Q: The target is a bacterial DUF309 domain-containing protein: MENDCREKPPSKLLEGIGQFNRGDYYDCHETLEEIWMHEQGKIRDFYKGILQIGVAVYHAKRSNLKGALRLVSSGMELLSHFSPECMGIDVAHLLQSAGRFREELNELASDPGLSLRAIPVIRFIE

The starting nanobody, numbered sequentially along its chain, is: EVQLVESGGGQVETGGSLRLSCQASGSTSLIDAMAWFRQRPGKEREFVATINFHFNSLTYGSSVKGRFTISRDNAKSTVYLQMNSLKPEDTAVYYCYASVGVPDSWGQGTQVTVSS

Predicted structure:
């Protein structure tokens, strides 16, 4: 394993995850961007992947389904390299959650009366 | 799929100003953010400034805050770095960076030299 997945999560990552789970996607983006931009290793993609899922939800709530689909797909691609677990975070579950969100975005495109239900949530390995 | 070309580097005296440009080409509609990094002699590459295209938010490294300004052309995938009150420790190769998902893109770098 060539990344920092065995390391303790930085406090800024935990802060960003809390913001993500509360639906504070703007704050989540700022918090994760701070650590992402200062990171030099492959772990950058882990932070970026989480950030992109959050921005995808933000766009979906603003009815930008094309933007949301692009970002959720990109975020899942980044996160796939950190599955099943990274820094105590259940990445396999996050990928499944993001996948269901993406499926729902496709359904919304053909039936705009549906409401968005499958919001991704980040959980920790117990 | 995104190519970045920096320009505007050069030599300037302490206290002077320079403006760097970075023009993106290719799949520019996919860019999420653009940023400037720099590598000072004998040091690791360090973050300078970024502009996020989704939130239009700006972030600066602590050593340049208040002196440097990142900006974006309204209709173009071009970003600028206005560097004021330059110091000798700002001497570095400045790199443009674009986040486009996978993979990210880097420019070739442009030299900035601040003389005493």
């Amino acid at each position: 394993m060539e990344n920092d997945c065995r390391e303790k999560p930085p406090s800024k990552l935990l802060e960003g995850i809390g913001q993500f789970n509360r639906g504070d996607y703007y704050d989540c983006h700022e918090t994760l961007e701070e650590i992402w931009m200062h990171e030099q290793g492959k772990i950058r993609d882990f932070y970026k992947g989480i950030l992109q899922i959050g921005v995808a939800v933000y766009h979906a709530k603003r009815s930008n389904l094309k933007g949301a689909l692009r970002l959720v797909s990109s975020g899942m691609e980044l996160l796939s390299h950190f599955s099943p677990e990274c820094m105590g975070i259940d990445v396999a579950h996050l990928l499944q959650s993001a996948g269901r969100f993406r499926e729902e975005l496709n359904e919304l495109a053909s039936d705009p009366g549906l409401s968005l239900r499958a919001i991704p949530v980040i959980r920790f390995i117990e | 799929e995104v190519q970045l070309v920096e320009s505007g580097g050069g030599q300037v005296e302490t206290g002077g100003s320079l403006r760097l440009s970075c023009q993106a080409s290719g799949s520019t509609s996919l860019i999420d953010a653009m940023a400037w990094f720099r590598q000072r002699p004998g040091k690791e590459r360090e973050f300078v400034a970024t502009i996020n295209f989704h939130f239009n938010s700006l972030t600066y490294g602590s050593s340049v805050k208040g002196r440097f300004t990142i900006s974006r052309d309204n209709a173009k995938s071009t970003v600028y770095l206005q560097m004021n009150s330059l110091k000798p420790e700002d001497t570095a190769v400045y790199y443009c960076y674009a986040s486009v998902g996978v993979p990210d893109s880097w420019g070739q770098g442009t030299q900035v030299t601040v003389s005493s």

A: Every structure and outcome here reflects how a prediction model sees the interface, and none is a laboratory measurement.

Q: What does V100W do in the binder's CDR3?

A: This mutant is predicted to bind far worse than the starting design. Val100 only grazes the target's Lys48, and with tryptophan there the model finds no reliable pose. The large ring may not fit, though no contact shows this directly.

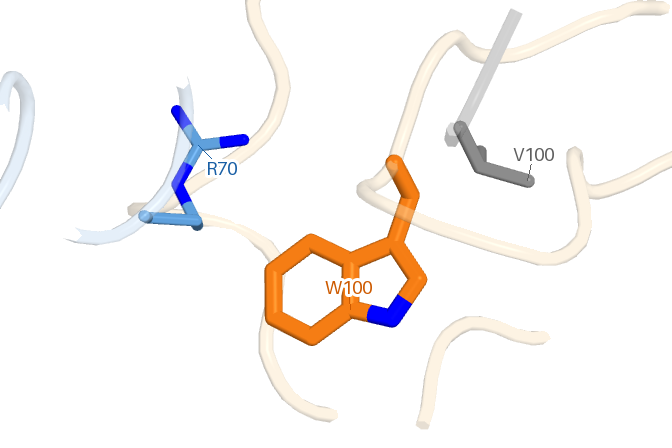
V100W is shown near target Arg70, with the old side chain in gray, the new one in orange and the target in blue. Dashes in these pictures mark polar contacts in a single prediction; some don't hold up in repeat predictions, and the text doesn't count them.

Q: What about F55D, in CDR2?

A: It is computed to be strongly unfavorable. The binder's Phe55 nestles against the target's Tyr26, His29, Val55 and Tyr58, whereas the aspartate mutant has no dependable placement. A small, charged side chain is probably a poor substitute on this largely aromatic patch.

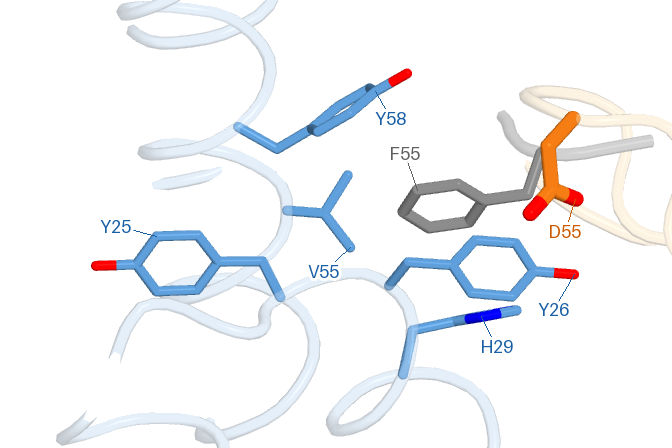
F55D is laid onto the earlier design's pose, beside target Tyr25, Tyr26, His29, Val55 and Tyr58.

Q: How does T28V+L58K fare?

A: It is a better predicted binder and becomes the best design so far. Neither position 28 in CDR1 nor position 58 in CDR2 touches the target consistently, before or after, and the binder's His54 loses its packing against target Leu71. The contacts don't explain the gain, and neither mutation can be credited alone.

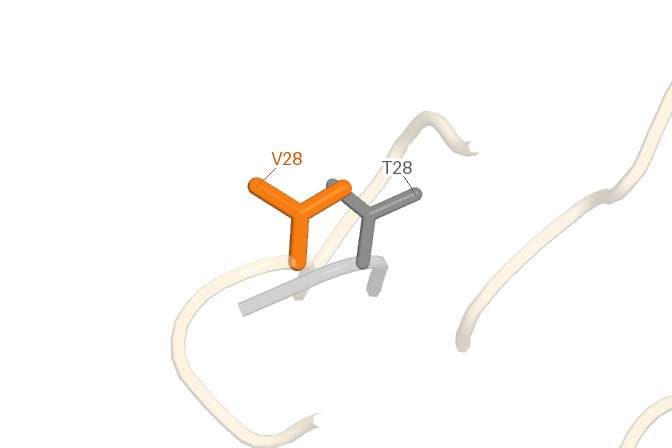
T28V is shown with no target residue close enough to draw.

Q: With those two in place, what happens with A35V+S99D?

A: The pair makes a far poorer predicted binder. Ala35 in CDR1 just brushes target Met37, while Ser99 in CDR3 hydrogen-bonds to target Lys48. No trustworthy pose remains afterward, and this mutant alone cannot say which mutation is responsible.

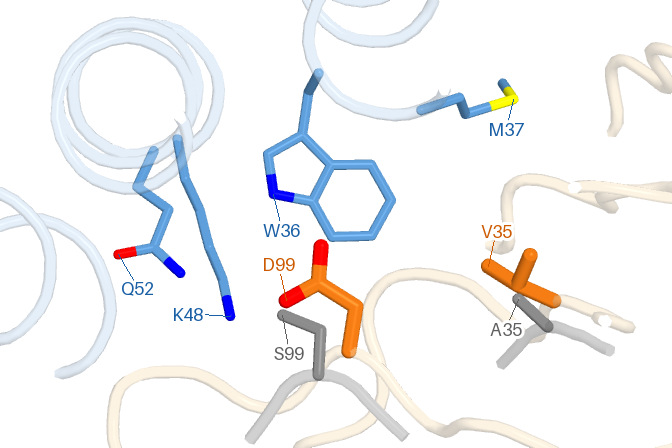
A35V+S99D is shown with target Trp36, Met37, Lys48 and Gln52.

Q: What comes of V102P in CDR3?

A: The mutant is less likely to bind, by the model. Val102 makes a backbone hydrogen bond to target Ser74 and rests against Glu77. Proline meets target Leu78 instead, and the binder's Gly101 loses its backbone hydrogen bond to target Lys48. Proline restricts the backbone and lacks an amide hydrogen, which could account for those losses.

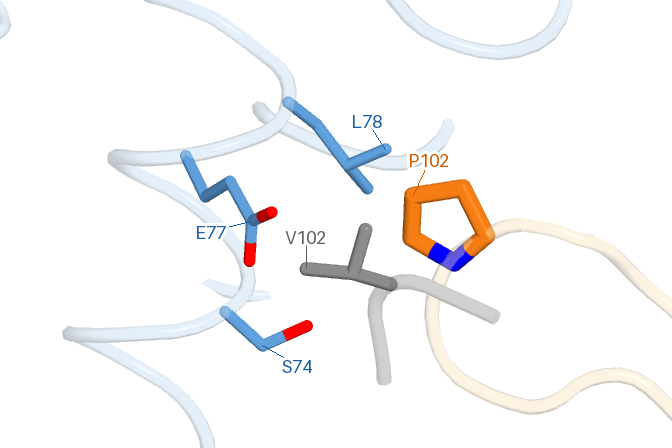
V102P is shown with target Ser74, Glu77 and Leu78.

Q: And N52R, in CDR2?

A: It is predicted to bind much worse. The binder's Asn52 lies against target His29 and hydrogen-bonds to Glu33. Arginine could in principle pair with that glutamate, but the model cannot settle on a complex, suggesting that the site needs a shorter side chain.

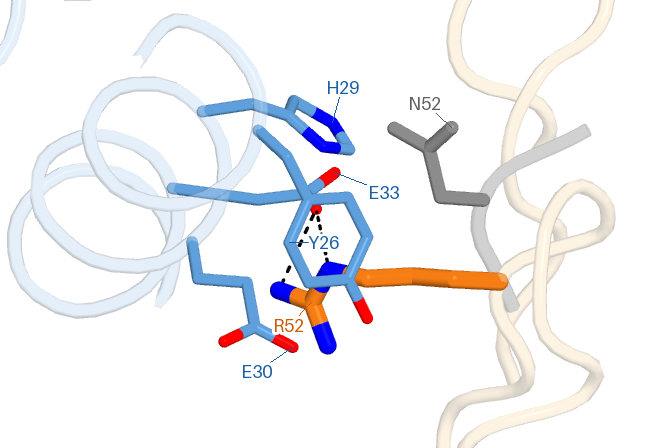
N52R appears with target Tyr26, His29, Glu30 and Glu33.

Q: What is the effect of L30I in CDR1?

A: Predicted binding is about the same, so Leu30 stays. Both side chains lean on target Arg70, and the mutant adds a backbone hydrogen bond to it. Elsewhere, binder His54 regains target Leu71, and binder Val102 trades target Glu77 for Leu78. Leucine and isoleucine seem to serve equally well.

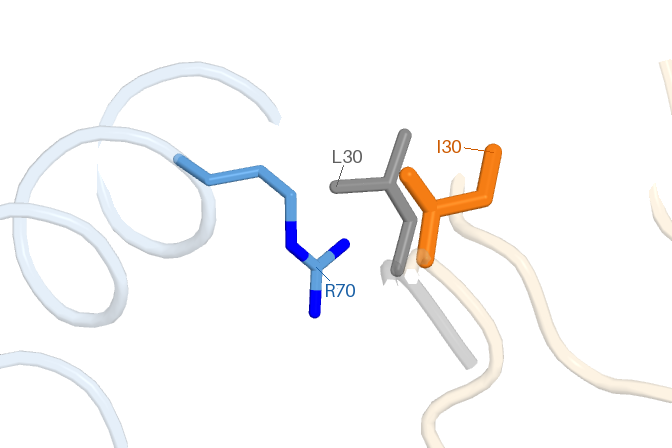
L30I appears beside target Arg70.

Q: What does S99D do alone?

A: By the model, this mutant is far less likely to bind. Serine hydrogen-bonds to target Lys48, but aspartate yields no convincing pose despite its complementary charge. Burying a carboxylate may cost more than the pairing returns. S99D could therefore explain the outcome of A35V+S99D, leaving the effect of A35V unknown.

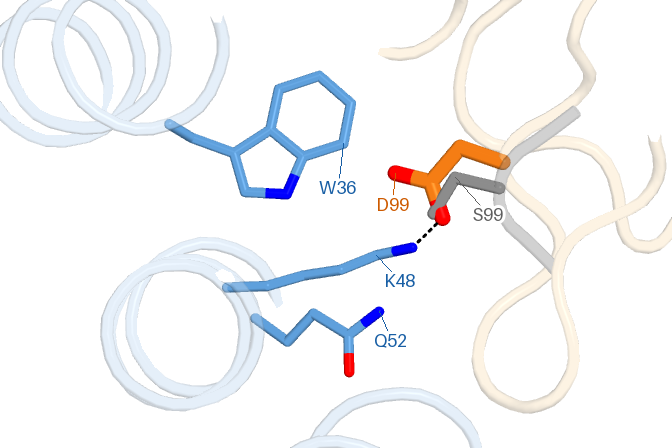
S99D is shown with target Trp36, Lys48 and Gln52.

Q: How about K58T+V102P?

A: The combination is computed to be unfavorable. Binder position 58 has no lasting target contact with either residue. Pro102 again exchanges target Ser74 and Glu77 for Leu78, and binder Gly101 again loses its bond to target Lys48. The resemblance to V102P alone points to the proline.

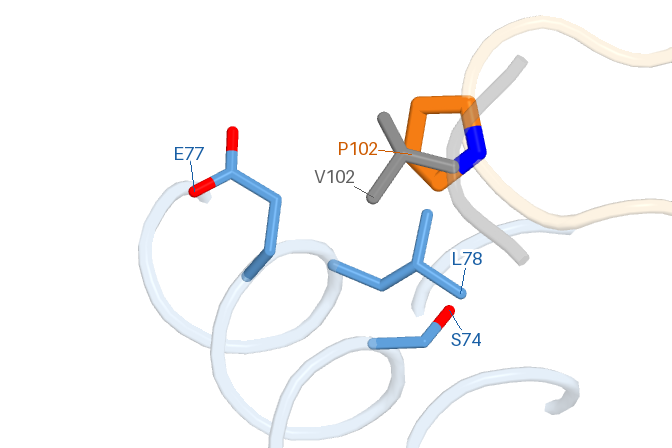
V102P appears with target Ser74, Glu77 and Leu78.

Q: What does T50I change in CDR2?

A: It gives a far better predicted binder, now the best design so far. Thr50 touches target Met37, while Ile50 packs against both Met37 and Glu33. Replacing a hydroxyl with more hydrocarbon plausibly improves the fit against the methionine and the glutamate's nonpolar stem.

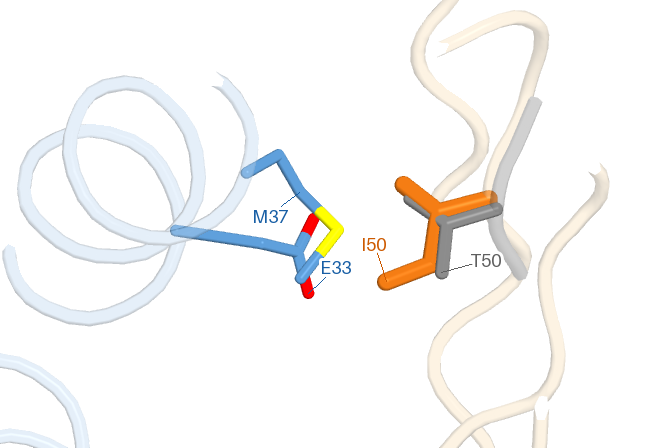
T50I is shown with target Glu33 and Met37.

Q: And I50T+F53H, both in CDR2?

A: This mutant is predicted to bind far worse, and its placement is uncertain. It gives up the isoleucine that packs against target Glu33 and Met37, which probably explains part of the drop. Binder Phe53 has no consistent target contact, but earlier Thr50 designs do hold a pose, so F53H may also contribute.

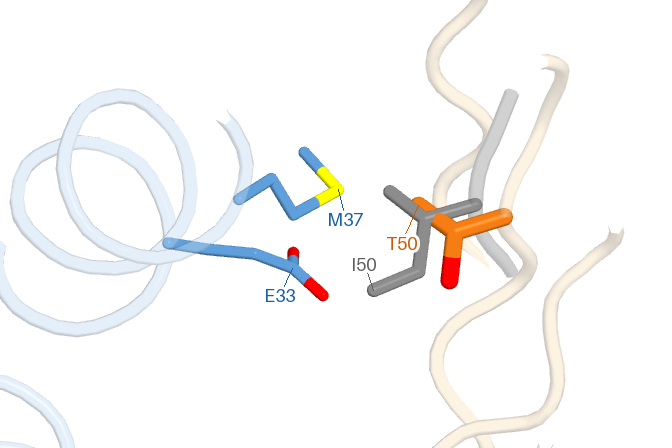
I50T is shown with target Glu33 and Met37.

Q: How does I50Y compare?

A: It is a much poorer predicted binder than the best design so far. Tyr50 keeps the packing against target Glu33 and Met37, hydrogen-bonds to Glu33 and reaches Trp36, while binder Thr59 also meets Met37. However, the binder's framework loses both the Phe37 contact with target Met37 and the Arg45 backbone hydrogen bond to target Gln40. The larger ring may gain local contacts while pushing the framework away.

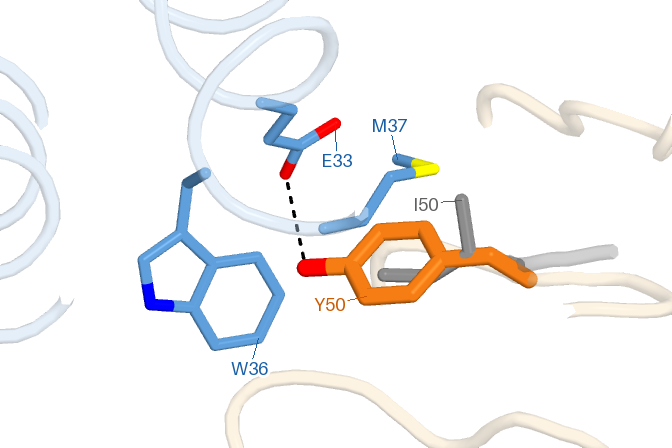
I50Y appears with target Glu33, Trp36 and Met37.

Q: What about G101I in CDR3?

A: The mutation is computed to be highly unfavorable. Gly101 bonds through its backbone to target Lys48, whereas Ile101 lies against target Arg70 and Ser74, with a backbone hydrogen bond to the latter. Binder Val100 takes over the Lys48 bond and binder Tyr97 gains target Met37, but binder His54 loses its packing with target His59. Adding a side chain seems to shift how the nanobody sits.

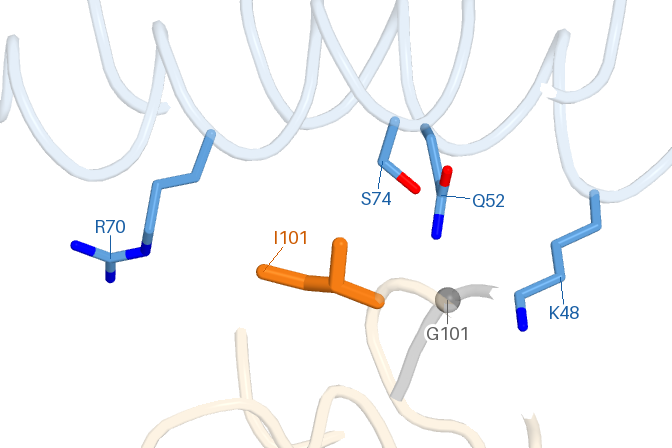
G101I is shown with target Lys48, Gln52, Arg70 and Ser74.

Q: What follows from V102F+D104Q in the same loop?

A: Binding becomes far less likely, by the model. In the best design so far, Val102 touches target Leu78 and Asp104 forms a salt bridge with target Lys48. The mutant has no well-defined pose. Added bulk, lost charge or both could be responsible.

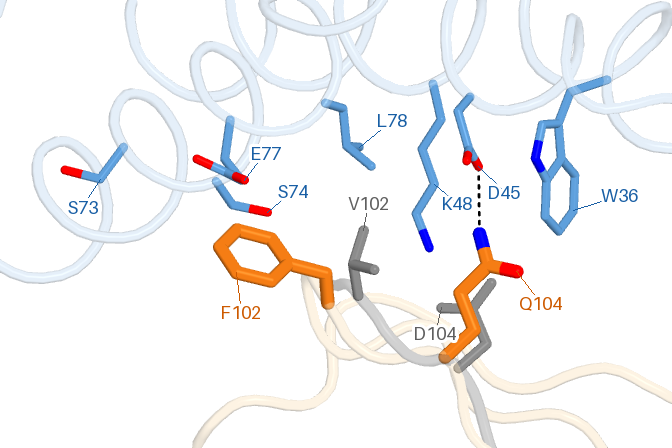
V102F+D104Q appears with target Trp36, Asp45, Lys48, Ser73, Ser74, Glu77 and Leu78.

Q: How does P103F fare in CDR3?

A: It is predicted to bind better and becomes the best design so far. Pro103 makes no regular target contact, but Phe103 forms a backbone hydrogen bond to target Lys48. Binder Gly101 gains one to target Gln52, although binder Asp104 comes near the like-charged target Asp45. Since the new bonds involve the backbone, removing proline may matter more than adding the ring.

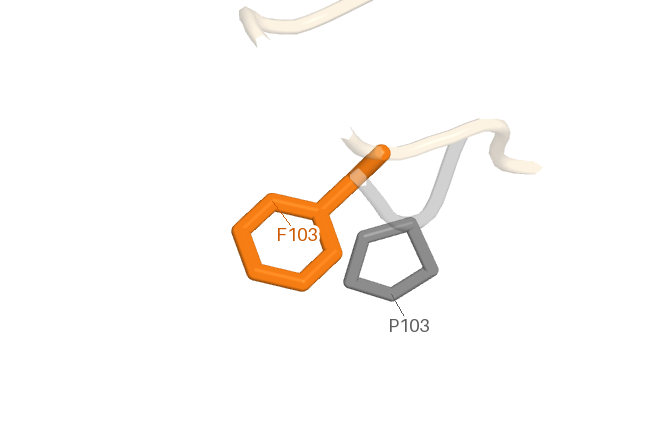
P103F is shown with no target residue near enough to draw.

Q: What does L30F do in CDR1?

A: Predicted binding is essentially unchanged, and leucine is kept. Either residue rests on target Arg70 and bonds to it through the backbone, though the mutant loses the contact between binder His54 and target Leu71. Position 30 appears to accept several hydrophobic shapes.

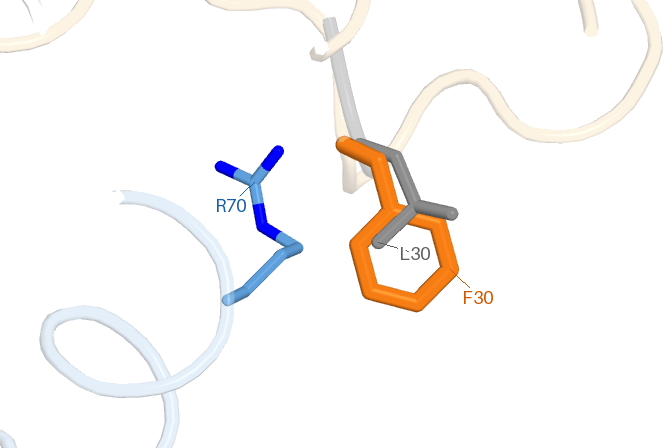
L30F appears beside target Arg70.

Q: And H54K, in CDR2?

A: This is a far poorer predicted binder. His54 sits against target Val55 and Leu71 and hydrogen-bonds to His59, while lysine leaves no credible pose. A flexible, charged chain probably cannot reproduce the ring's mix of packing and hydrogen bonding.

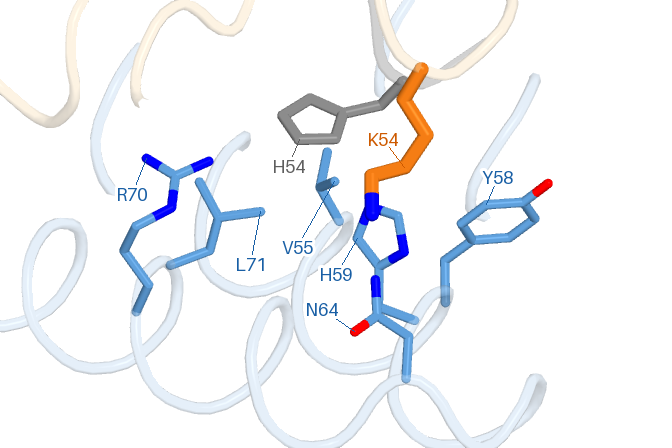
H54K is laid onto the earlier design's pose, beside target Val55, Tyr58, His59, Asn64, Arg70 and Leu71.

Q: Which design is best overall?

A: The one carrying T28V+T50I+L58K+P103F, which has a confidently modelled interface and is predicted to bind far better than the start. Its sequence is: EVQLVESGGGQVETGGSLRLSCQASGSVSLIDAMAWFRQRPGKEREFVAIINFHFNSKTYGSSVKGRFTISRDNAKSTVYLQMNSLKPEDTAVYYCYASVGVFDSWGQGTQVTVSS

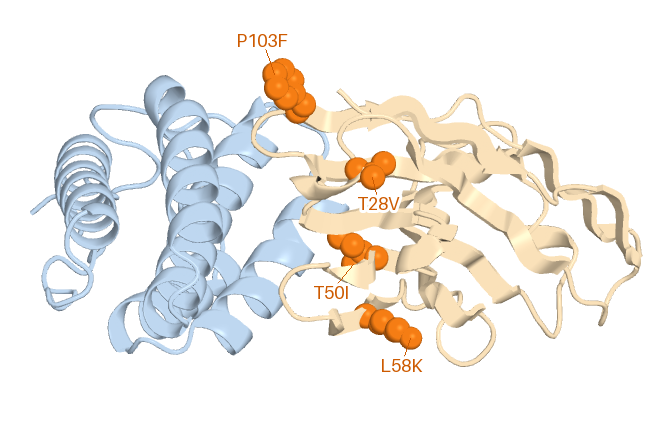
The final complex shows the target in pale blue and the binder in pale orange, with side chains that differ from the start as orange spheres.

Q: What does this target want from a binder?

A: The predictions favor hydrophobic cover for target Met37, supplied by binder Ile50 with framework Phe37 and Phe47. Elsewhere in CDR2, they favor a short polar Asn52 at target Glu33, His54 at target His59, and Phe55 on the aromatic patch.

In CDR3, they favor a loop that surrounds target Lys48, using a small neutral Ser99, the backbones of Gly101 and Phe103, and the charge of Asp104, whose separate contribution is untested. In CDR1, Asp32 forms a salt bridge with target Arg70, while position 30 accepts leucine, isoleucine or phenylalanine.

The predictions argue against tyrosine at binder position 50, tryptophan at 100, isoleucine at 101 and proline at 102. They also disfavor the charged replacements at 52, 54, 55 and 99, even where the target offers an opposite charge.